# Antibody recognition of a bacterial carboxymuconolactone decarboxylase family protein

The target is a bacterial protein of the carboxymuconolactone decarboxylase family.

Target sequence: MHEHLPDIYVSFRDRFGAVAAQQDALASAVDAAGPLDAKTTRLVKLGIAVGAQAEGAVRSNVRKALDAGATVAEIEQVILLGLTTRGFPAVVAAWQWMNDVVGERR

Starting antibody Fv, numbered sequentially along each chain: VH: QVQLQESGPGLVKPSETLSLTCAVSGHSIDSGTALGWIRQPPGRGLEWIGSIYYDGTTKTNPSLKSRATISVDTSKNQFSLKLNSVTAADTAVYYCARHKPFSRAFGYWGQGTLVTVSS VL: DIQLTQSPSFLSASVGDRVTIICRASQGIELRLAWYQQKPGKAPKLLIYAASNLESGVPSRFSGSGSGTEFTLTISSLQPEDFATYYCQQGWNYPWTFGQGTKVEIK

The two are predicted to dock like this:
Amino acid sequence: MHEHLPDIYVSFRDRFGAVAAQQDALASAVDAAGPLDAKTTRLVKLGIAVGAQAEGAVRSNVRKALDAGATVAEIEQVILLGLTTRGFPAVVAAWQWMNDVVGERR
Amino acid sequence: QVQLQESGPGLVKPSETLSLTCAVSGHSIDSGTALGWIRQPPGRGLEWIGSIYYDGTTKTNPSLKSRATISVDTSKNQFSLKLNSVTAADTAVYYCARHKPFSRAFGYWGQGTLVTVSS
Amino acid sequence: DIQLTQSPSFLSASVGDRVTIICRASQGIELRLAWYQQKPGKAPKLLIYAASNLESGVPSRFSGSGSGTEFTLTISSLQPEDFATYYCQQGWNYPWTFGQGTKVEIK
């Protein structure tokens, strides 16, 4: 689970363990607040991350979407949906980050 | 206190439809409520059949999806399971249950009802 | 489907013993794991949700830990009423699946 996290993120969680525990609890509650499956949840979160241009979140949600059974084609479509909502720079950045993650998993 | 009670025939013939109803008391089936059916063959482990939300949204186990239908009647505070084309492999204790709020765990369980599939 | 494998499948222990049951998932499920106790002829009872949160009314001798693919249920001092079968259940992805169970007998 933590194997793909940057060292600074691991250090933050170690330093603020009680805060990290509450954040984990919130994540569990949000995932379970409705009927969405893991794949759909990750693709929606990926879309939000693309819109926010959040590199770490894009990389993380691409990884989690693949683990939840999303295909590269589905992930690419989510990123491309940013063209009509956020614009070209956000999409190209997210597409590069997706390619990095996909390349690492080969 | 939230209570769940299964009801329905205890004996069903092969190829027929198993039909169960779960009455929920002590809590209305309302926004945010998710309910489920779980079964346990005698001496065996637990198998999730499916879950239903207050608005009728359902998720079912793919191994049973073509045969299982779950429905909810909020006016009667009940939800139901129909399982078509049953065989001896469907003999089990059937539990209705309620998901814990904001969790996929099952916090409240009915007492269970044995359904035997036999000619 | 996510498979959950419990170990051991069966154990005998004395009153007062520390008991540990392990649940391993076939893929990462973060903290989306629950533990249940089931006594003969009864419905399962929720003990732990989200890997480590104790359900209300459950004695503090029960605790859960773990994340990702390996999880542990611990009974710090086994009591006679803890004779039961214990199941883990994942809530990460449909279908929700259960471990095969661990039967705990009191010596």
């Amino acid at each position: 689970m933590h194997e793909h996290l940057p060292d600074i993120y691991v250090s933050f969680r170690d330093r603020f363990g009680a805060v990290a525990a509450q954040q984990d609890a919130l994540a569990s509650a949000v995932d379970a607040a409705g009927p969405l499956d893991a794949k759909t949840t990750r693709l929606v979160k990926l879309g939000i991350a693309v819109g926010a241009q959040a590199e770490g979140a894009v990389r993380s949600n691409v990884r989690k979407a693949l683990d939840a059974g999303a295909t590269v084609a589905e992930i690419e479509q989510v990123i491309l949906l940013g063209l009509t909502t956020r614009g070209f720079p956000a999409v190209v950045a997210a597409w590069q980050w997706m390619n990095d993650v996909v390349g690492e998993r080969r | 206190q939230v209570q769940l009670q299964e009801s329905g025939p205890g004996l069903v013939k092969p190829s027929e439809t198993l039909s169960l109803t779960c009455a929920v008391s002590g809590h209305s089936i309302d926004s945010g409520t998710a309910l489920g059916w779980i079964r346990q063959p005698p001496g065996r482990g637990l198998e999730w059949i499916g879950s239903i939300y207050y608005d009728g949204t359902t998720k079912t186990n793919p191994s049973l999806k073509s045969r299982a239908t779950i429905s909810v009647d909020t006016s009667k505070n009940q939800f139901s399971l129909k399982l078509n084309s049953v065989t001896a492999a469907d003999t089990a204790v059937y539990y209705c249950a309620r998901h814990k709020p904001f969790s996929r765990a099952f916090g409240y369980w009915g007492q269970g009802t044995l359904v035997t599939v036999s000619s | 489907d996510i498979q959950l494998t419990q170990s051991p499948s069966f154990l005998s222990a004395s009153v007062g013993d520390r008991v540990t049951i392990i649940c391993r998932a076939s893929q990462g499920i973060e903290l989306r794991l629950a533990w249940y106790q089931q006594k003969p002829g009864k419905a399962p009872k929720l003990l732990i949700y989200a890997a480590s949160n104790l359900e209300s009314g459950v004695p503090s001798r029960f605790s859960g830990s773990g994340s990702g693919t390996e999880f542990t249920l611990t009974i710090s001092s086994l009591q006679p009423e803890d004779f039961a079968t214990y199941y883990c259940q994942q809530g990460w992805n449909y279908p929700w699946t259960f471990g095969q169970g661990t039967k705990v007998e009191i010596k």

All structures and outcomes here are computed predictions, untested by experiment.

## Design 1: heavy Y53L

Heavy Tyr53, in CDR-H2, rests against target Gly34 and Pro35 and hydrogen-bonds to the Gly34 backbone. With leucine in its place, the modelled interaction gets much weaker, and the starting design remains the running best. No reliable binding geometry emerges. Leucine has neither a flat ring nor a hydroxyl, and this target loop may require both.

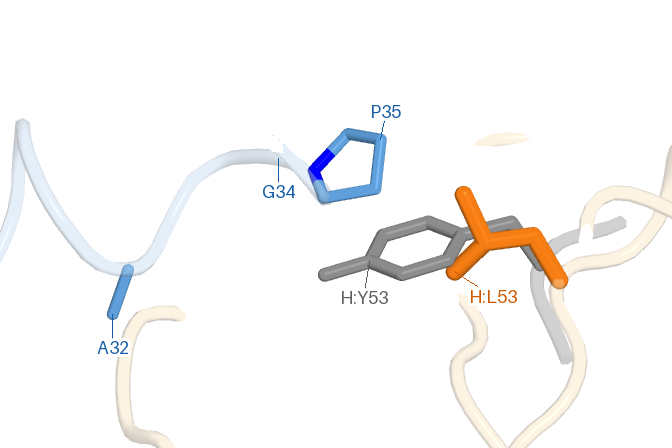
Heavy Y53L beside target Gly34 and Pro35, with the old side chain gray, the new one orange and target residues blue. Dashes in these pictures mark polar contacts in a single prediction; a bond that most other predictions lack is treated as absent in the text.

## Design 2: heavy Y53V and light G28M

Valine replaces the same tyrosine, while methionine replaces light Gly28, a CDR-L1 residue that grazes target Met1. The pair is predicted to be strongly deleterious and is dropped. Again the antibody cannot be placed with confidence. Losing the tyrosine could suffice, given design 1, but the methionine's effect is not isolated.

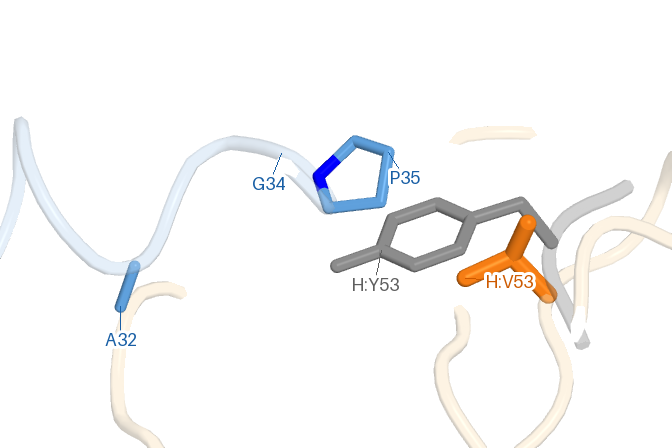
Heavy Y53V with target Ala32, Gly34 and Pro35.

## Design 3: light G28D and N93D

Aspartate replaces both light Gly28, at the rim near target Met1, and light Asn93 of CDR-L3, which contacts target Ala38 and hydrogen-bonds to its backbone. The modelled interaction gets stronger, making this the running best. Both aspartates keep their predecessors' contacts, so the gain has no evident structural explanation and cannot be assigned to either.

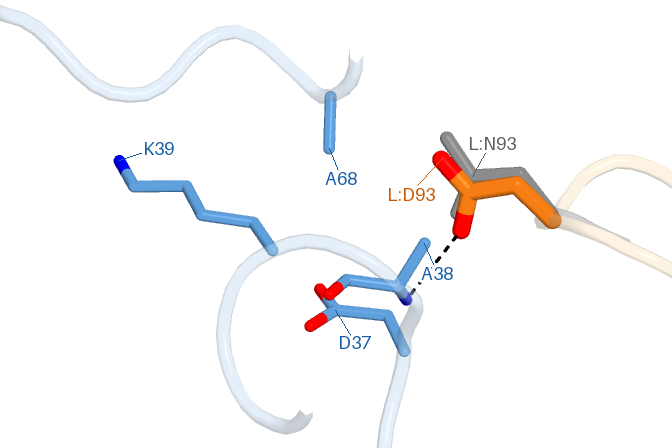
Light N93D with target Asp37, Ala38 and Lys39.

## Design 4: light R32L

Light Arg32, in CDR-L1, lies against target Ser28 and Asp31, forming a salt bridge with Asp31 and a hydrogen bond to the Ala27 backbone. It also sits near the positive charge of target Arg42. Leucine here is predicted to be beneficial and joins the running best.

Light Leu32 nestles against target Ser28 and Ala32. Light Glu30 now pairs with target Arg42, though it also approaches the like-charged Asp31, and light Leu31 reaches target Ala25. Relieved repulsion between the arginines and a better nonpolar fit probably outweigh the lost polar bonds.

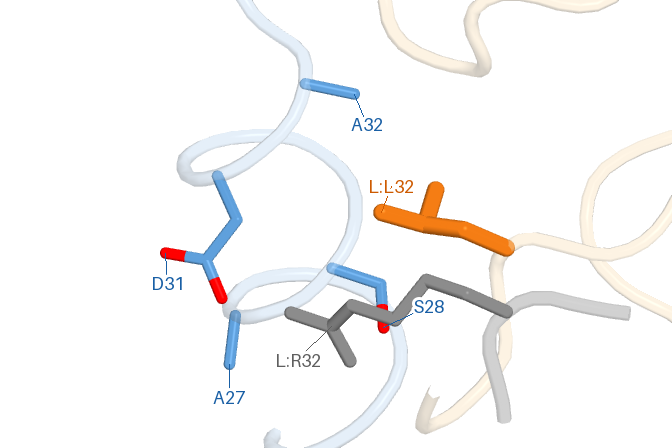
Light R32L with target Ala27, Ser28, Asp31 and Ala32.

## Design 5: heavy R104T

Heavy Arg104, in CDR-H3, lies over target Ala32 and hydrogen-bonds to the backbone of Asp31, Gly34 and Leu36, where a helix gives way to a loop. Threonine makes the modelled interaction far weaker and is discarded. Only its Ala32 contact survives, and light Leu31 loses its hold on target Ala25 and Ser28. Threonine seems too short to reach the backbone groups.

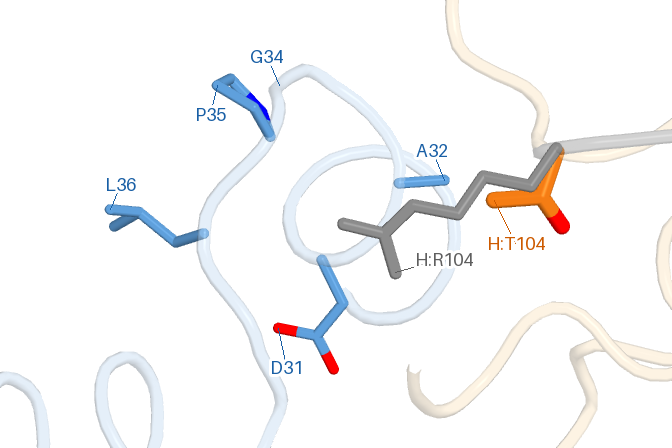
Heavy R104T with target Asp31, Ala32, Gly34 and Leu36.

## Design 6: heavy R104K

Lysine now replaces heavy Arg104 at that helix end, retaining the positive charge. The mutation is predicted to be deleterious, so arginine stays. Lysine keeps the Ala32 contact and Gly34 bond but misses Asp31 and Leu36, and light Leu31 and Leu32 also lose contacts. A compact ammonium group apparently cannot span the acceptors that a broad guanidinium reaches.

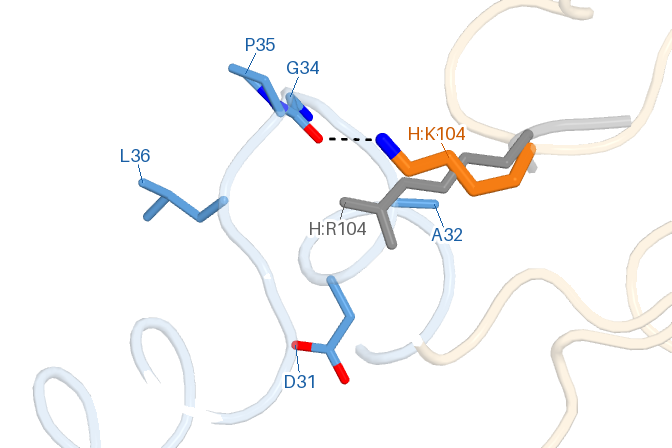
Heavy R104K with target Asp31, Ala32, Gly34 and Leu36.

## Design 7: light Y94H

Light Tyr94, in CDR-L3, covers target Pro35 and Asp37 and hydrogen-bonds to the Pro35 backbone. On mutation to histidine the modelled interaction gets weaker, and the running best is unchanged. Histidine only brushes Asp37, suggesting that its smaller ring cannot match tyrosine's reach.

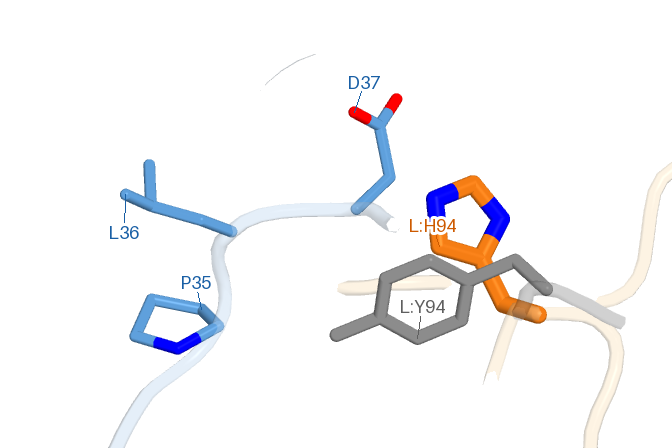
Light Y94H with target Pro35, Leu36 and Asp37.

## Design 8: light D93R

Arginine replaces light Asp93, which sits against target Ala38 and bonds to its backbone. This charge reversal is predicted to be highly deleterious and is not kept. The arginine bonds instead to the target Ala68 backbone, while light Leu31 loses contacts along the helix. Asparagine and aspartate can both accept a backbone NH hydrogen bond, which arginine's side chain cannot, so the site probably favors a short acceptor.

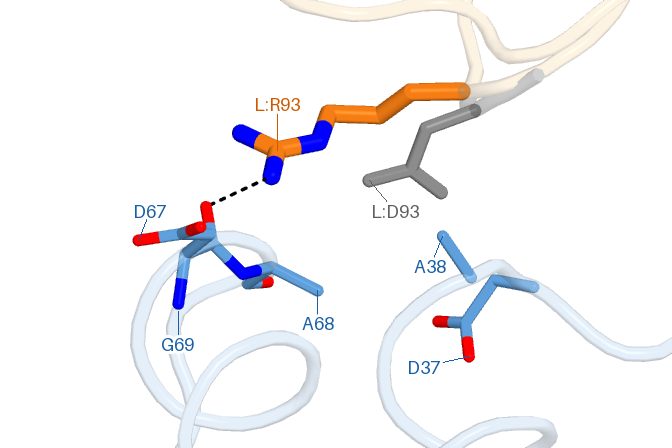
Light D93R with target Ala38, Asp67 and Ala68.

## Design 9: heavy K59R and light W92Y

Heavy Lys59, in CDR-H2, touches target Pro35 and becomes arginine. Light Trp92, in CDR-L3, contacts target Asp31, Ala38 and Arg42 and becomes tyrosine. Together they strengthen the modelled interaction, and both enter the running best.

Heavy Arg59 hydrogen-bonds to the Pro35 backbone. Light Tyr92 retains the Ala38 contact and hydrogen-bonds to Arg42, while light Glu30 settles against Asp31. Either new bond could contribute, and their effects cannot be separated.

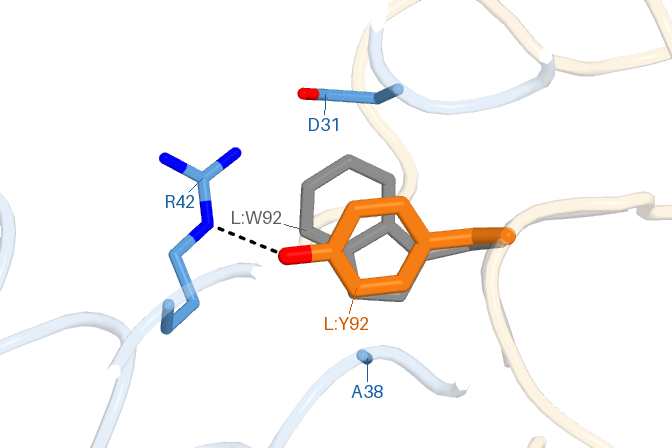
Light W92Y with target Asp31, Ala38 and Arg42.

## Design 10: heavy R104Y

Heavy Arg104, still bonded to the backbone of target Asp31, Gly34 and Leu36, becomes tyrosine. The modelled interaction weakens sharply, and the mutation is set aside. The ring touches Ala32 but makes none of those bonds. Heavy Phe102 also loses target Ala29, and light Tyr94 its bond to Pro35. Bulk appears to be no substitute for well-placed donors.

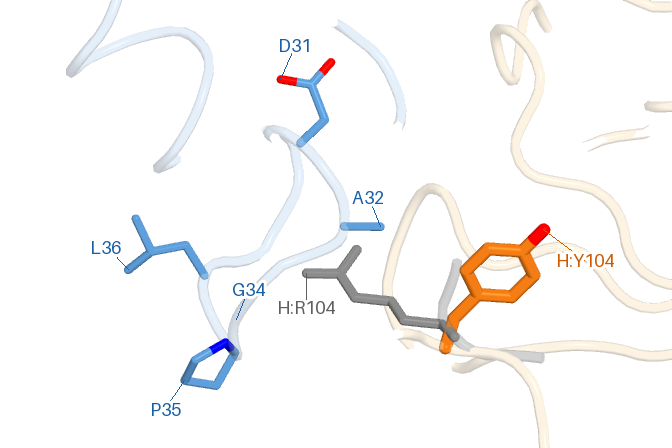
Heavy R104Y with target Asp31, Ala32, Gly34 and Leu36.

## Design 11: heavy R104K

Lysine again replaces heavy Arg104 at the target's helix end, now alongside heavy Arg59 and light Tyr92. It is predicted to be deleterious here too, leaving design 9 as the running best. Lysine bonds to the Ala32 and Gly34 backbone, but not to Asp31 or Leu36. Charge and length seem to recover only part of arginine's role.

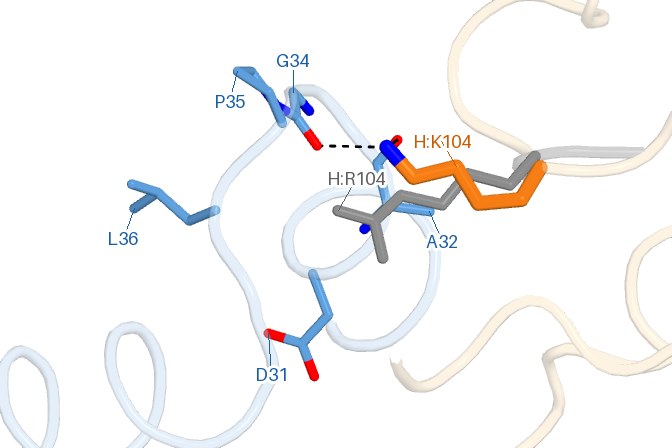
Heavy R104K with target Asp31, Ala32, Gly34 and Leu36.

## Design 12: light L31E

Light Leu31, in CDR-L1, lies along target Asp24, Ala25 and Ser28, its backbone hydrogen-bonded to Ser28. Glutamate makes the modelled interaction much weaker, so leucine is retained. Those contacts vanish and the new carboxylate sits near Asp24, pointing to both lost packing and charge repulsion.

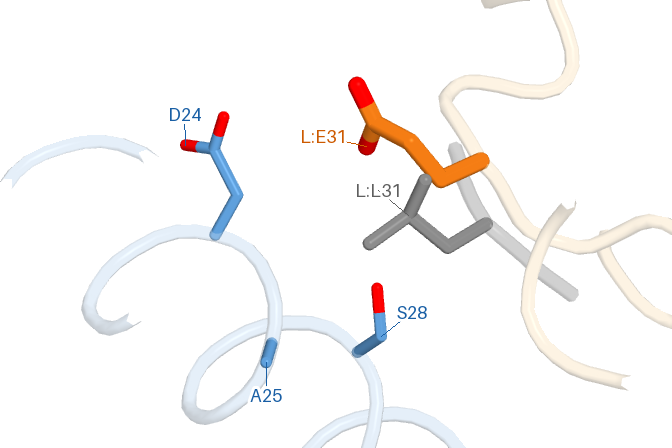
Light L31E with target Asp24, Ala25 and Ser28.

## Design 13: light E30A

Light Glu30 forms a salt bridge with target Arg42 and a hydrogen bond with Ser28, while pressing against the like-charged Asp31. Trimming it to alanine is predicted to be deleterious, and the running best stands. Alanine merely skims Ser28. Glutamate's polar bonds are apparently worth more than any repulsion from Asp31.

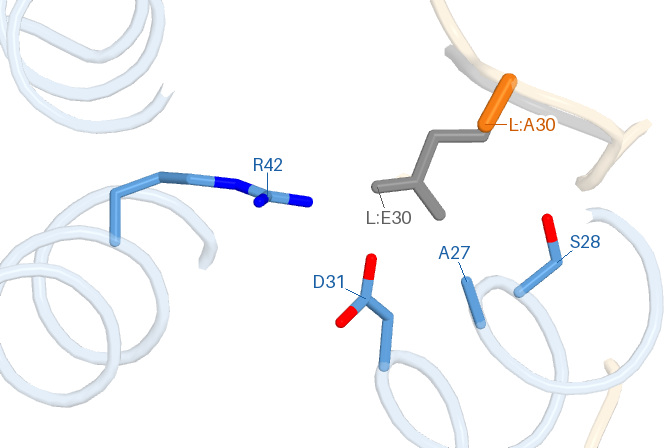
Light E30A with target Ser28, Asp31 and Arg42.

## Design 14: heavy R104S

Serine takes the place of heavy Arg104 between target Asp31 and Leu36. The modelled interaction gets far weaker, and serine is not carried forward. It scarcely reaches Ala32, while heavy Phe102 and light Glu30 lose contacts with the helix. As with threonine, a short hydroxyl side chain seems unable to anchor this region.

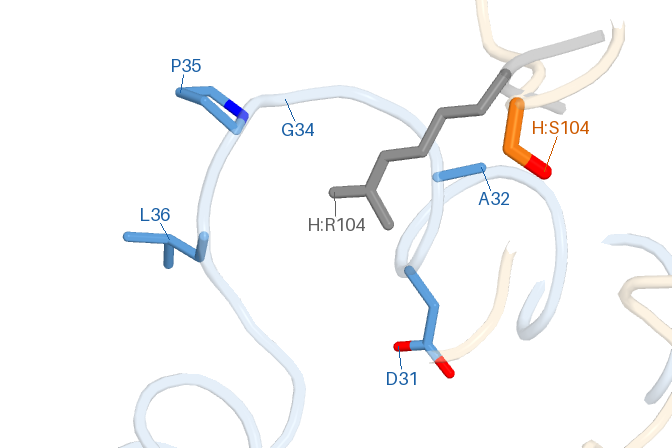
Heavy R104S with target Asp31, Ala32, Gly34 and Leu36.

## Design 15: heavy R104G and light E30Y

Glycine removes the heavy Arg104 side chain from the target's helix end, and tyrosine replaces light Glu30, the partner of target Ser28 and Arg42. The combination is predicted to be strongly deleterious and is dropped. No dependable arrangement of the complex results. Both mutations remove polar groups that earlier designs suggest are useful, but their shares of the loss are unknown.

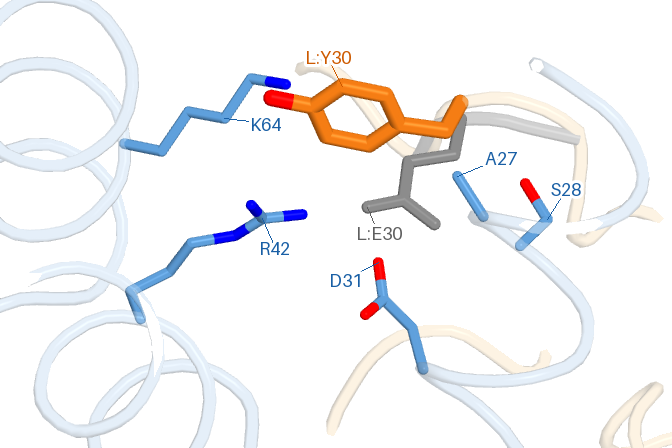
Light E30Y, overlaid on the earlier design's pose, with target Ser28, Asp31 and Arg42.

## What the predictions favor

The best overall is design 9, carrying heavy K59R and light G28D, R32L, W92Y and N93D. Its interface is confidently modelled, and its predicted interaction is far stronger than the starting design's.

Final sequence: VH: QVQLQESGPGLVKPSETLSLTCAVSGHSIDSGTALGWIRQPPGRGLEWIGSIYYDGTTRTNPSLKSRATISVDTSKNQFSLKLNSVTAADTAVYYCARHKPFSRAFGYWGQGTLVTVSS VL: DIQLTQSPSFLSASVGDRVTIICRASQDIELLLAWYQQKPGKAPKLLIYAASNLESGVPSRFSGSGSGTEFTLTISSLQPEDFATYYCQQGYDYPWTFGQGTKVEIK

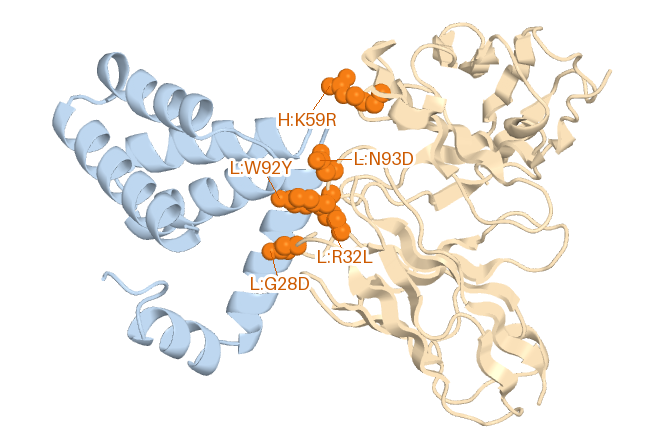
The final complex, with the target pale blue, the antibody pale orange and mutated side chains as orange spheres.

The predictions favor a binder that hydrogen-bonds to the target's exposed backbone from Asp31 to Ala38. Heavy 104 needs arginine, which outperforms every replacement tried. Tyrosines at heavy 53 and light 94 suit the loop around Pro35, and a short acceptor at light 93 suits Ala38. Heavy Arg59 and light Tyr92 add hydrogen bonds, though they are supported only as a pair.

Along the target helix, the predictions favor nonpolar contact from leucines at light 31 and 32, with glutamate at light 30 to meet Arg42. Heavy Phe102 covers target Ala29 and Ala33, but its importance is untested. The changes to avoid are an acid facing target Asp24, arginine at light 32 or 93, and smaller side chains in place of heavy Tyr53, heavy Arg104, light Glu30 or light Tyr94.